# A nanobody against an archaeal Lrp/AsnC regulator

The target was an Lrp/AsnC family transcriptional regulator from a Thermoprotei archaeon: MYSNHVSQNKIIAYILIVVKGGCEYSVLEELRKIEEVKEGFITYGSWDIIVKVETENIERLGFIVTKIRQMQEVERTETLICA

The starting binder was a 121-residue nanobody: EVQLVESGGGLVQPGGSLRLSCAASGRTATSYAMGWFRQAPGKGRELVASIGSSGKYTYYPDSVEGRFTISRDNAKRMVYLQMNSLRAEDTAVYYCAADRGLHYDDEYYYWGQGTQVTVSS

The predicted pose of the binder on its target:
């Protein structure tokens, strides 16, 4: 086994977010202040915002998701972790 | 599967303190992020503290920041909530919750049965 060859250990995830109507821009602006948020877009359809996050590990990702879910205008999130 | 049992609730005067405990059992109990939620009569559940599986990351909403402290002892499979400077608005049933460790969607929590905290003079 190449013991350290898998050490590129960034977790890449996309977080899908529903917000209160009319809050999409302001929520996205706040999300972009999070260092690990690398991209974000307002979307059409069942979800209002998608953000790409890169974190060092799963525990850090969980903390970021917790912060996002506690924003007052955020109603729902779902996290898709990239393989 | 994880099972959660809360303890430590009770009646306390304003300004007082309580420490809640949550015993977690199951094969992977220490691999979960843990949280404390509360629910006052007629209100939804709200998160009051969360802690990552290693204990490195904690989160508190503004309403309890500086007054509540979450901690965990993974060797004992325990999660604690130290509540100081209690106020009447802290009166609620407090629930320990375990997240599956991958995301914090309400649909993926395991819940305890709750412990009543009443802050009254």
């Amino acid at each position: 086994m190449y013991s350290n060859h898998v050490s590129q250990n960034k977790i890449i995830a996309y977080i899908l977010i529903v917000v209160k109507g009319g809050c999409e821009y302001s929520v996205l602006e706040e999300l972009r202040k999070i260092e690990e948020v690398k991209e974000g877009f307002i979307t059409y359809g069942s979800w209002d915002i998608i953000v790409k996050v890169e974190t060092e590990n799963i525990e850090r990702l969980g903390f970021i998701v917790t912060k996002i879910r506690q924003m007052q205008e955020v109603e729902r999130t779902e996290t898709l972790i990239c393989a | 599967e994880v099972q959660l049992v809360e303890s430590g609730g009770g009646l306390v005067q304003p300004g007082g303190s309580l420490r809640l405990s949550c015993a977690a059992s199951g094969r992977t109990a220490t691999s979960y992020a843990m949280g404390w939620f509360r629910q006052a009569p007629g209100k939804g559940r709200e998160l009051v503290a969360s802690i990552g599986s290693s204990g490195k990351y904690t989160y508190y909403p503004d309403s309890v920041e500086g007054r509540f402290t979450i901690s965990r002892d993974n060797a004992k499979r325990m999660v604690y909530l130290q509540m100081n400077s209690l106020r009447a608005e802290d009166t609620a049933v407090y629930y320990c919750a375990a997240d599956r460790g991958l995301h914090y969607d309400d649909e993926y929590y395991y819940w305890g049965q709750g412990t009543q905290v009443t802050v009254s003079s």

The site comprised a helical stretch of the target, I58 to Q70, and a neighbouring strand, T77 to I81. In the starting complex, the binder's CDR2 loop met target E56, E59 and the surface around F63. CDR3 reached target I58, G62, V65 and R69, and framework residue L47 rested against target Q70. Residues are numbered sequentially along each chain, without an antibody numbering scheme.

Every structure and every effect on binding described here came from computation rather than experiment. At each step, a script made one or more changes to the running best, the most favourably predicted design up to that point.

## The helix from I58 to R69

Step 1 made the change S54->Q, and the mutant was predicted to bind far less avidly than the running best, then the starting design. Binder S54, in CDR2, had hydrogen-bonded to target E59 through both backbone and side chain. The variant could not be placed reliably on the target. Glutamine's polar group may have lain too far from the backbone to reproduce that compact arrangement.

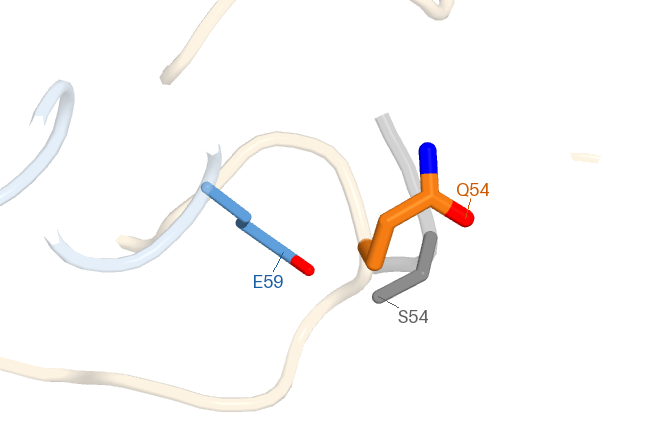
The S54->Q change beside target E59, with the old side chain gray, the new one orange and target residues blue. Throughout, dashed lines are the polar contacts of just the one model drawn; only those that persist from model to model count as bonds in the text.

Step 2 introduced L102->N in CDR3, and predicted affinity fell sharply. Binder L102 had lain against target I58, whereas the variant had no dependable binding geometry. A polar amide was probably a poor partner for the hydrocarbon side chain of isoleucine.

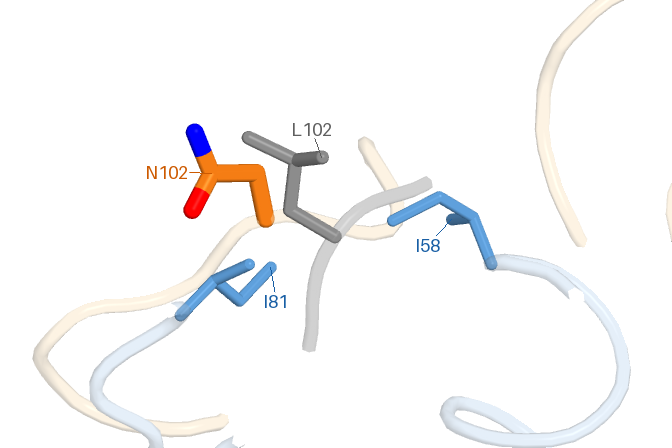
L102->N laid onto the earlier pose, with target I58 and I81.

Step 3 combined S53->Y, S54->D and G101->N, and the computed result was far worse than the running best. Binder S53 and S54 had hydrogen-bonded to target E59, while G101 in CDR3 had no persistent contact. No convincing complex emerged. Aspartate could have repelled E59, or tyrosine crowded it, but the effects could not be separated.

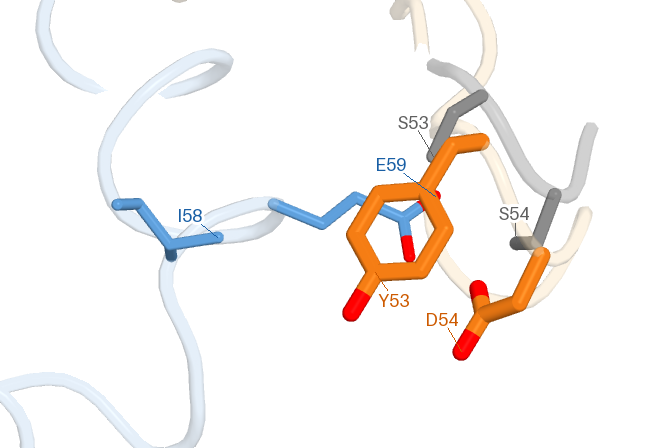
S53->Y and S54->D near target I58 and E59.

In step 4, Y104->K greatly weakened the modelled association relative to the running best. Binder Y104, in CDR3, had covered target G62 and V65 and made a backbone hydrogen bond to R69. The variant's placement was uncertain. Glycine leaves a shallow patch on a helix, which a flat ring probably covered better than a flexible, charged chain could.

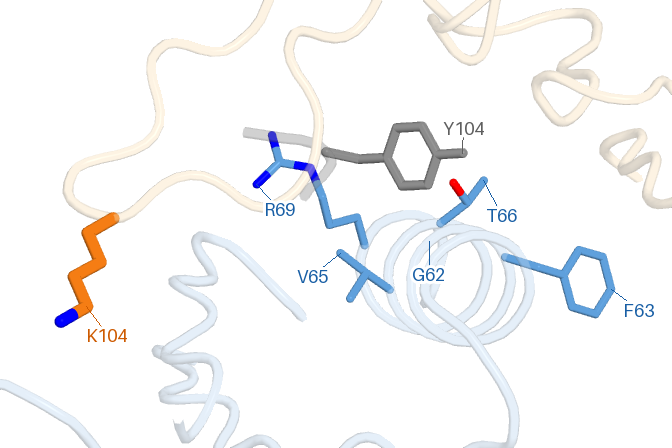
Y104->K laid onto the earlier pose, with target G62, V65 and R69.

Step 5, Y57->F, was a large predicted regression. The ring of binder Y57, in CDR2, had lain against target E59, R60 and F63, and the residue had hydrogen-bonded to E56. Phenylalanine lacks only the hydroxyl, yet no trustworthy pose remained, suggesting that this group helped to position the loop in the starting design.

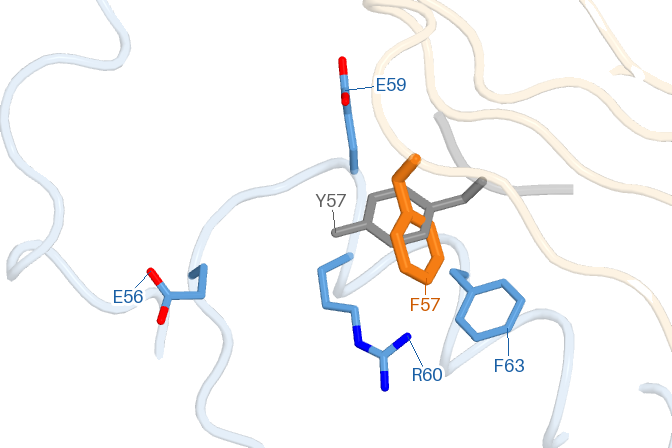
Y57->F among target E56, E59, R60 and F63.

The Y59->H mutant of step 6 was expected to bind much less avidly than the running best. Binder Y59, also in CDR2, had spanned target F63, T66, K67 and Q70. With histidine, the binder found no well-defined position, perhaps because the smaller, more polar ring could not cover that length of helix.

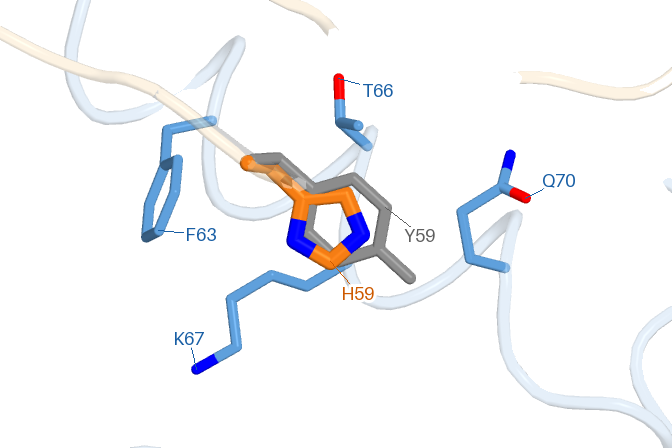
Y59->H laid onto the earlier pose, with target F63, T66, K67 and Q70.

Step 7 brought together T58->V, L102->K and Y104->D, and computed affinity dropped steeply. Binder T58 had only grazed target F63, while L102 and Y104 had covered target I58, G62 and V65. The new complex was too uncertain to interpret. Placing charges on that nonpolar surface was a plausible cause, although no single change could be blamed.

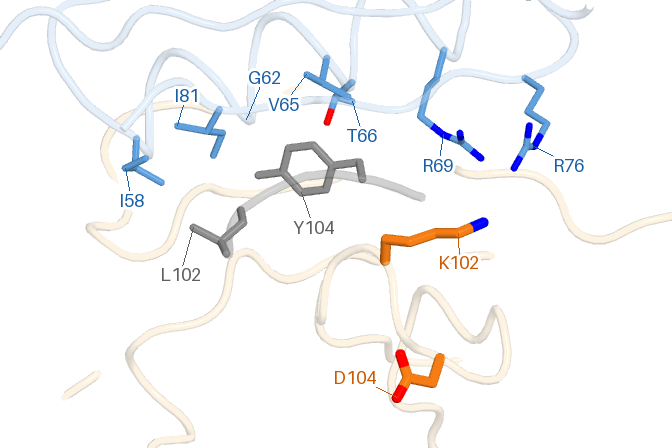
Y104->D and L102->K laid onto the earlier pose, with target I58, G62, V65 and R69.

## CDR2 along E56, E59 and F63

Step 8 made T58->L, which was predicted to be about equivalent to the running best. Like threonine, leucine at binder position 58 merely brushed target F63, so its added hydrophobic bulk apparently had little to act on. The change was not kept.

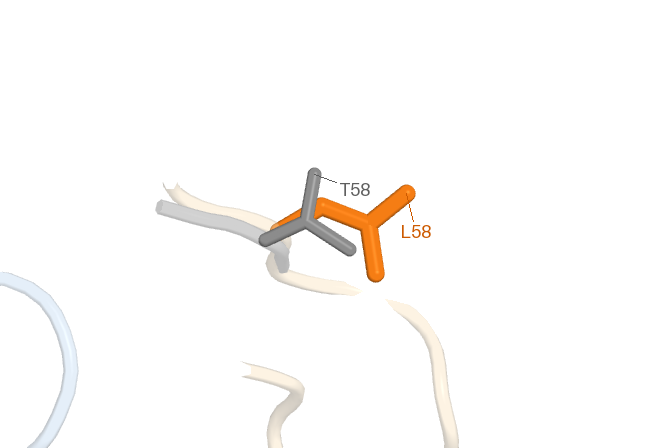
The T58->L change in the binder.

Relative to the running best, K56->N in step 9 greatly weakened the predicted association. Binder K56 had formed a salt bridge with target E56, and the variant lacked a reliable pose. Shorter and uncharged, asparagine presumably could not replace that attraction.

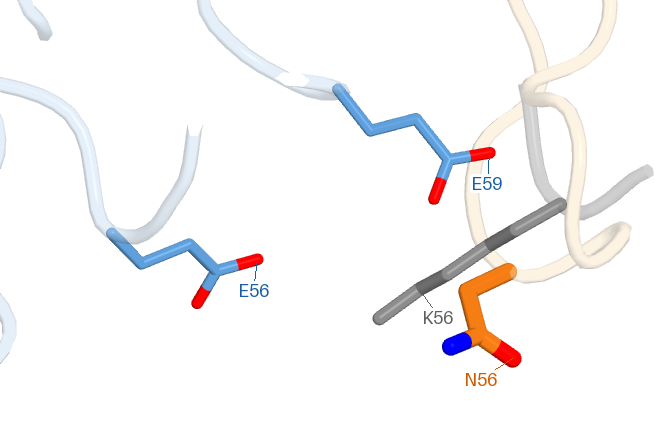
K56->N near target E56 and E59.

Step 10, Y59->R, was a large setback in computed binding. The tyrosine's contacts from target F63 to Q70 gave way to an undetermined pose. Arginine might have been repelled by target K67, but together with the histidine result, the simpler inference was a preference for tyrosine's broad, neutral ring.

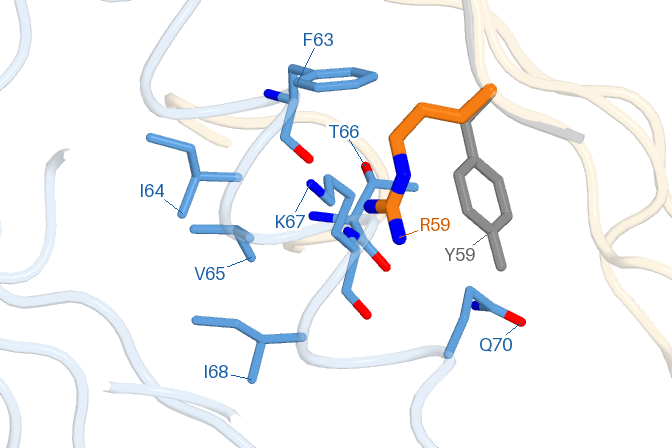
Y59->R laid onto the earlier pose, with target F63, T66, K67 and Q70.

In step 11, the G52->N mutant was predicted to bind far less avidly than the running best. Binder G52 had made only glancing contact with target E59, and the variant could not be positioned with confidence. That contact alone did not explain the loss; a side chain may have crowded or reshaped the loop. The starting design remained the running best.

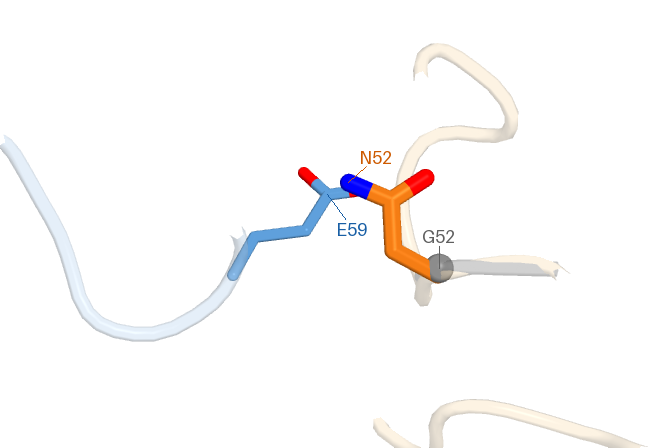
G52->N laid onto the earlier pose, with target E59.

## CDR3 between the helix and the strand

Step 12 introduced L102->P, and predicted affinity improved. Binder P102 kept the contact with target I58 and also reached L61. Nearby, binder H103 settled against target I81, and binder E107 against target R69. Unlike asparagine or lysine, proline kept this position nonpolar, and its ring may have restrained CDR3 in a suitable shape. The change was carried forward.

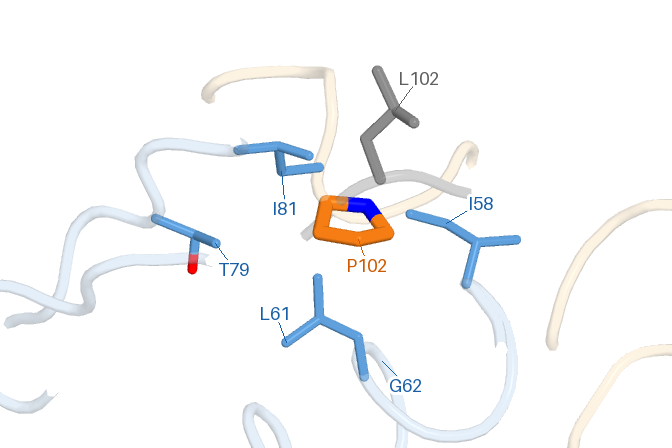
L102->P with target I58, L61, G62, T79 and I81.

Step 13 made D106->F, and computed binding was far better than for the running best. Binder D106 had formed a salt bridge with target R69 at the start, but had no persistent contact once P102 was present. F106 lay against target I58, L61, G62 and V65, and burial of this nonpolar patch probably drove the gain.

The loop's other contacts shifted too. Binder D105 gained a salt bridge and a backbone hydrogen bond to target R69, along with contact with E78 on the strand. Packing was lost between binder P102, H103 and E107 and target L61, I81 and R69, respectively. F106 joined P102 in the running best.

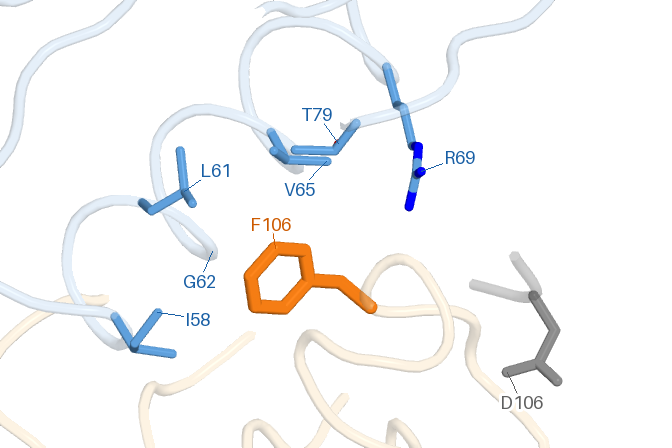
D106->F with target I58, L61, G62 and V65, the old binder laid onto the new pose.

## Both loops across the site

Step 14 combined Y57->N, P102->R and D105->E, which greatly weakened the modelled association relative to the running best. Binder Y57 had lain against target E59, R60 and F63, and binder P102 against target I58. Binder D105 had linked target R69 to E78 and T79 on the strand. No credible pose survived. Loss of the ring, a charge beside I58 or an overlong acidic side chain could each have contributed.

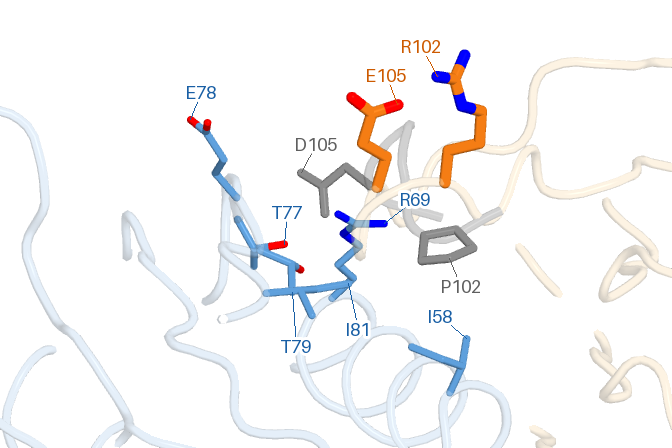
D105->E and P102->R laid onto the earlier pose, with target I58, R69, E78 and T79.

Step 15, comprising S54->T, D99->N and E107->D, was a predicted improvement on the running best. Binder T54 preserved serine's hydrogen bonds to target E59 and added packing against it, consistent with a side chain that keeps the short hydroxyl and adds a methyl group. Binder position 99, in CDR3, had no lasting contact before or after. Shortening binder E107 reduced its salt bridge with target R69 to a marginal touch.

Meanwhile, binder F106 gained a backbone hydrogen bond to target R69 and contact with T79. Binder D105 lost its packing and side-chain hydrogen bond with T79, but still bonded to that residue's backbone. All three changes were carried forward, and none could be credited individually.

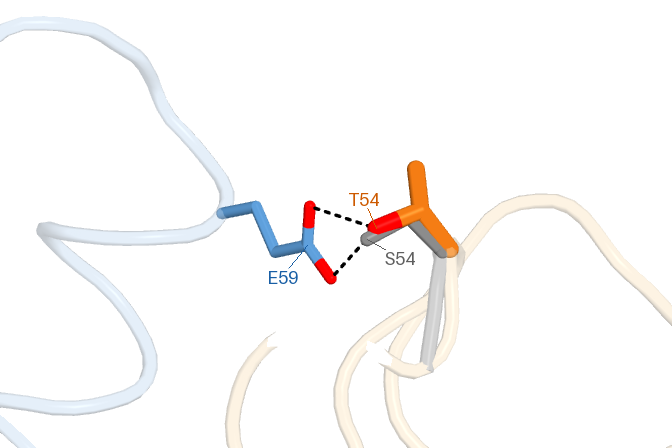
S54->T beside target E59.

The F106->Q mutant of step 16 was expected to bind far less avidly than the running best. Where phenylalanine had covered target I58, L61, G62, V65 and T79, glutamine made no sustained contact. Binder P102 took up contacts with target L61, G62 and V65, but binder D105 lost its salt bridge to R69 and its hold on the strand. The aromatic ring thus appeared both to fill the patch and to position its neighbour. F106 was retained.

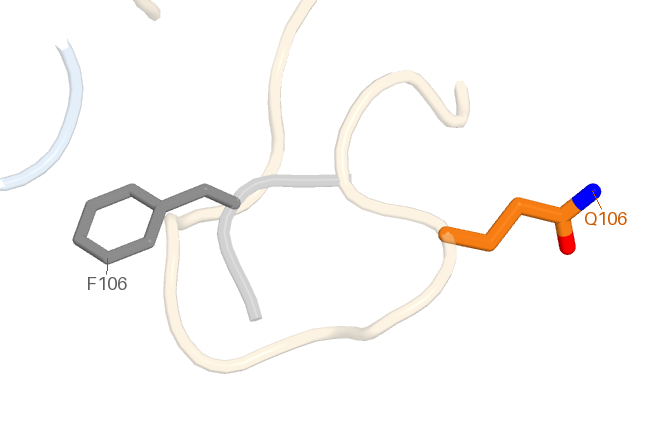
F106->Q, with the old binder laid onto the new pose.

Step 17, Y57->E, was a regression in predicted binding. Of the tyrosine's contacts with target E59, R60 and F63, glutamate kept only E59, bringing like charges together. The pose shifted, plausibly through repulsion and loss of the ring. Binder S53 and T54 lost their backbone hydrogen bonds to E59. In the binder's framework, L47 moved from target Q70 to F63 and T66, and F37 also met T66. The change was discarded.

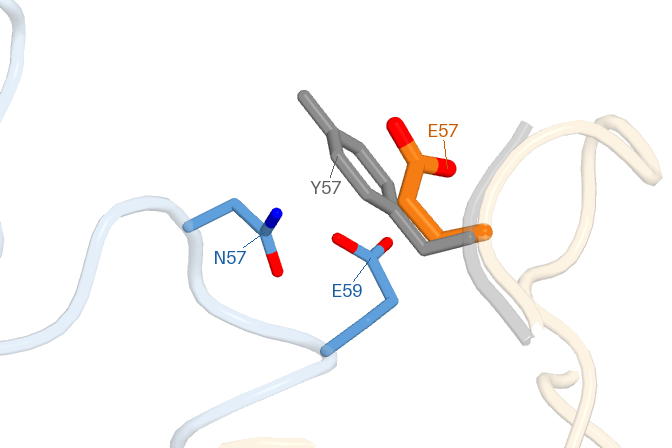
Binder Y57->E with target N57 and E59, the old binder laid onto the new pose.

## The whole interface

The overall best design came from step 15 and carried S54->T, D99->N, L102->P, D106->F and E107->D. Its interface was modelled with confidence, and it was predicted to bind far better than the starting nanobody.

Its sequence was: EVQLVESGGGLVQPGGSLRLSCAASGRTATSYAMGWFRQAPGKGRELVASIGSTGKYTYYPDSVEGRFTISRDNAKRMVYLQMNSLRAEDTAVYYCAANRGPHYDFDYYYWGQGTQVTVSS

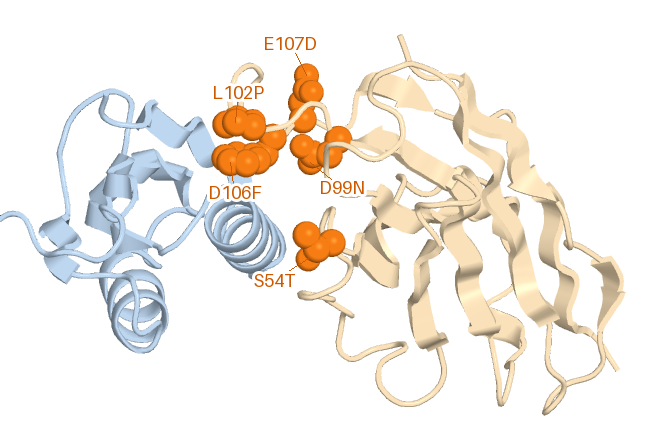
The final complex, with the target pale blue, the binder pale orange and side chains that differ from the start as orange spheres.

In CDR3, the predictions favoured phenylalanine at binder position 106, over the nonpolar patch of target I58, L61, G62 and V65, and a compact, nonpolar proline at 102 beside I58. Aspartate at binder position 105 linked target R69 to the strand, although it was never changed alone.

In CDR2, they favoured glycine at 52, small hydroxyl-bearing residues at 53 and 54 around target E59, and tyrosines at 57 and 59 flanking target F63. Position 53 was not tested separately, and 58 tolerated leucine without benefit. Binder K56, Y104 and the hydroxyl of Y57 appeared important in the starting design, though their early interactions were not among the final contacts.

The predictions disfavoured polar or charged side chains facing the nonpolar patch, acidic or long substitutes close to target E59, and replacement of the tyrosines lying along the helix.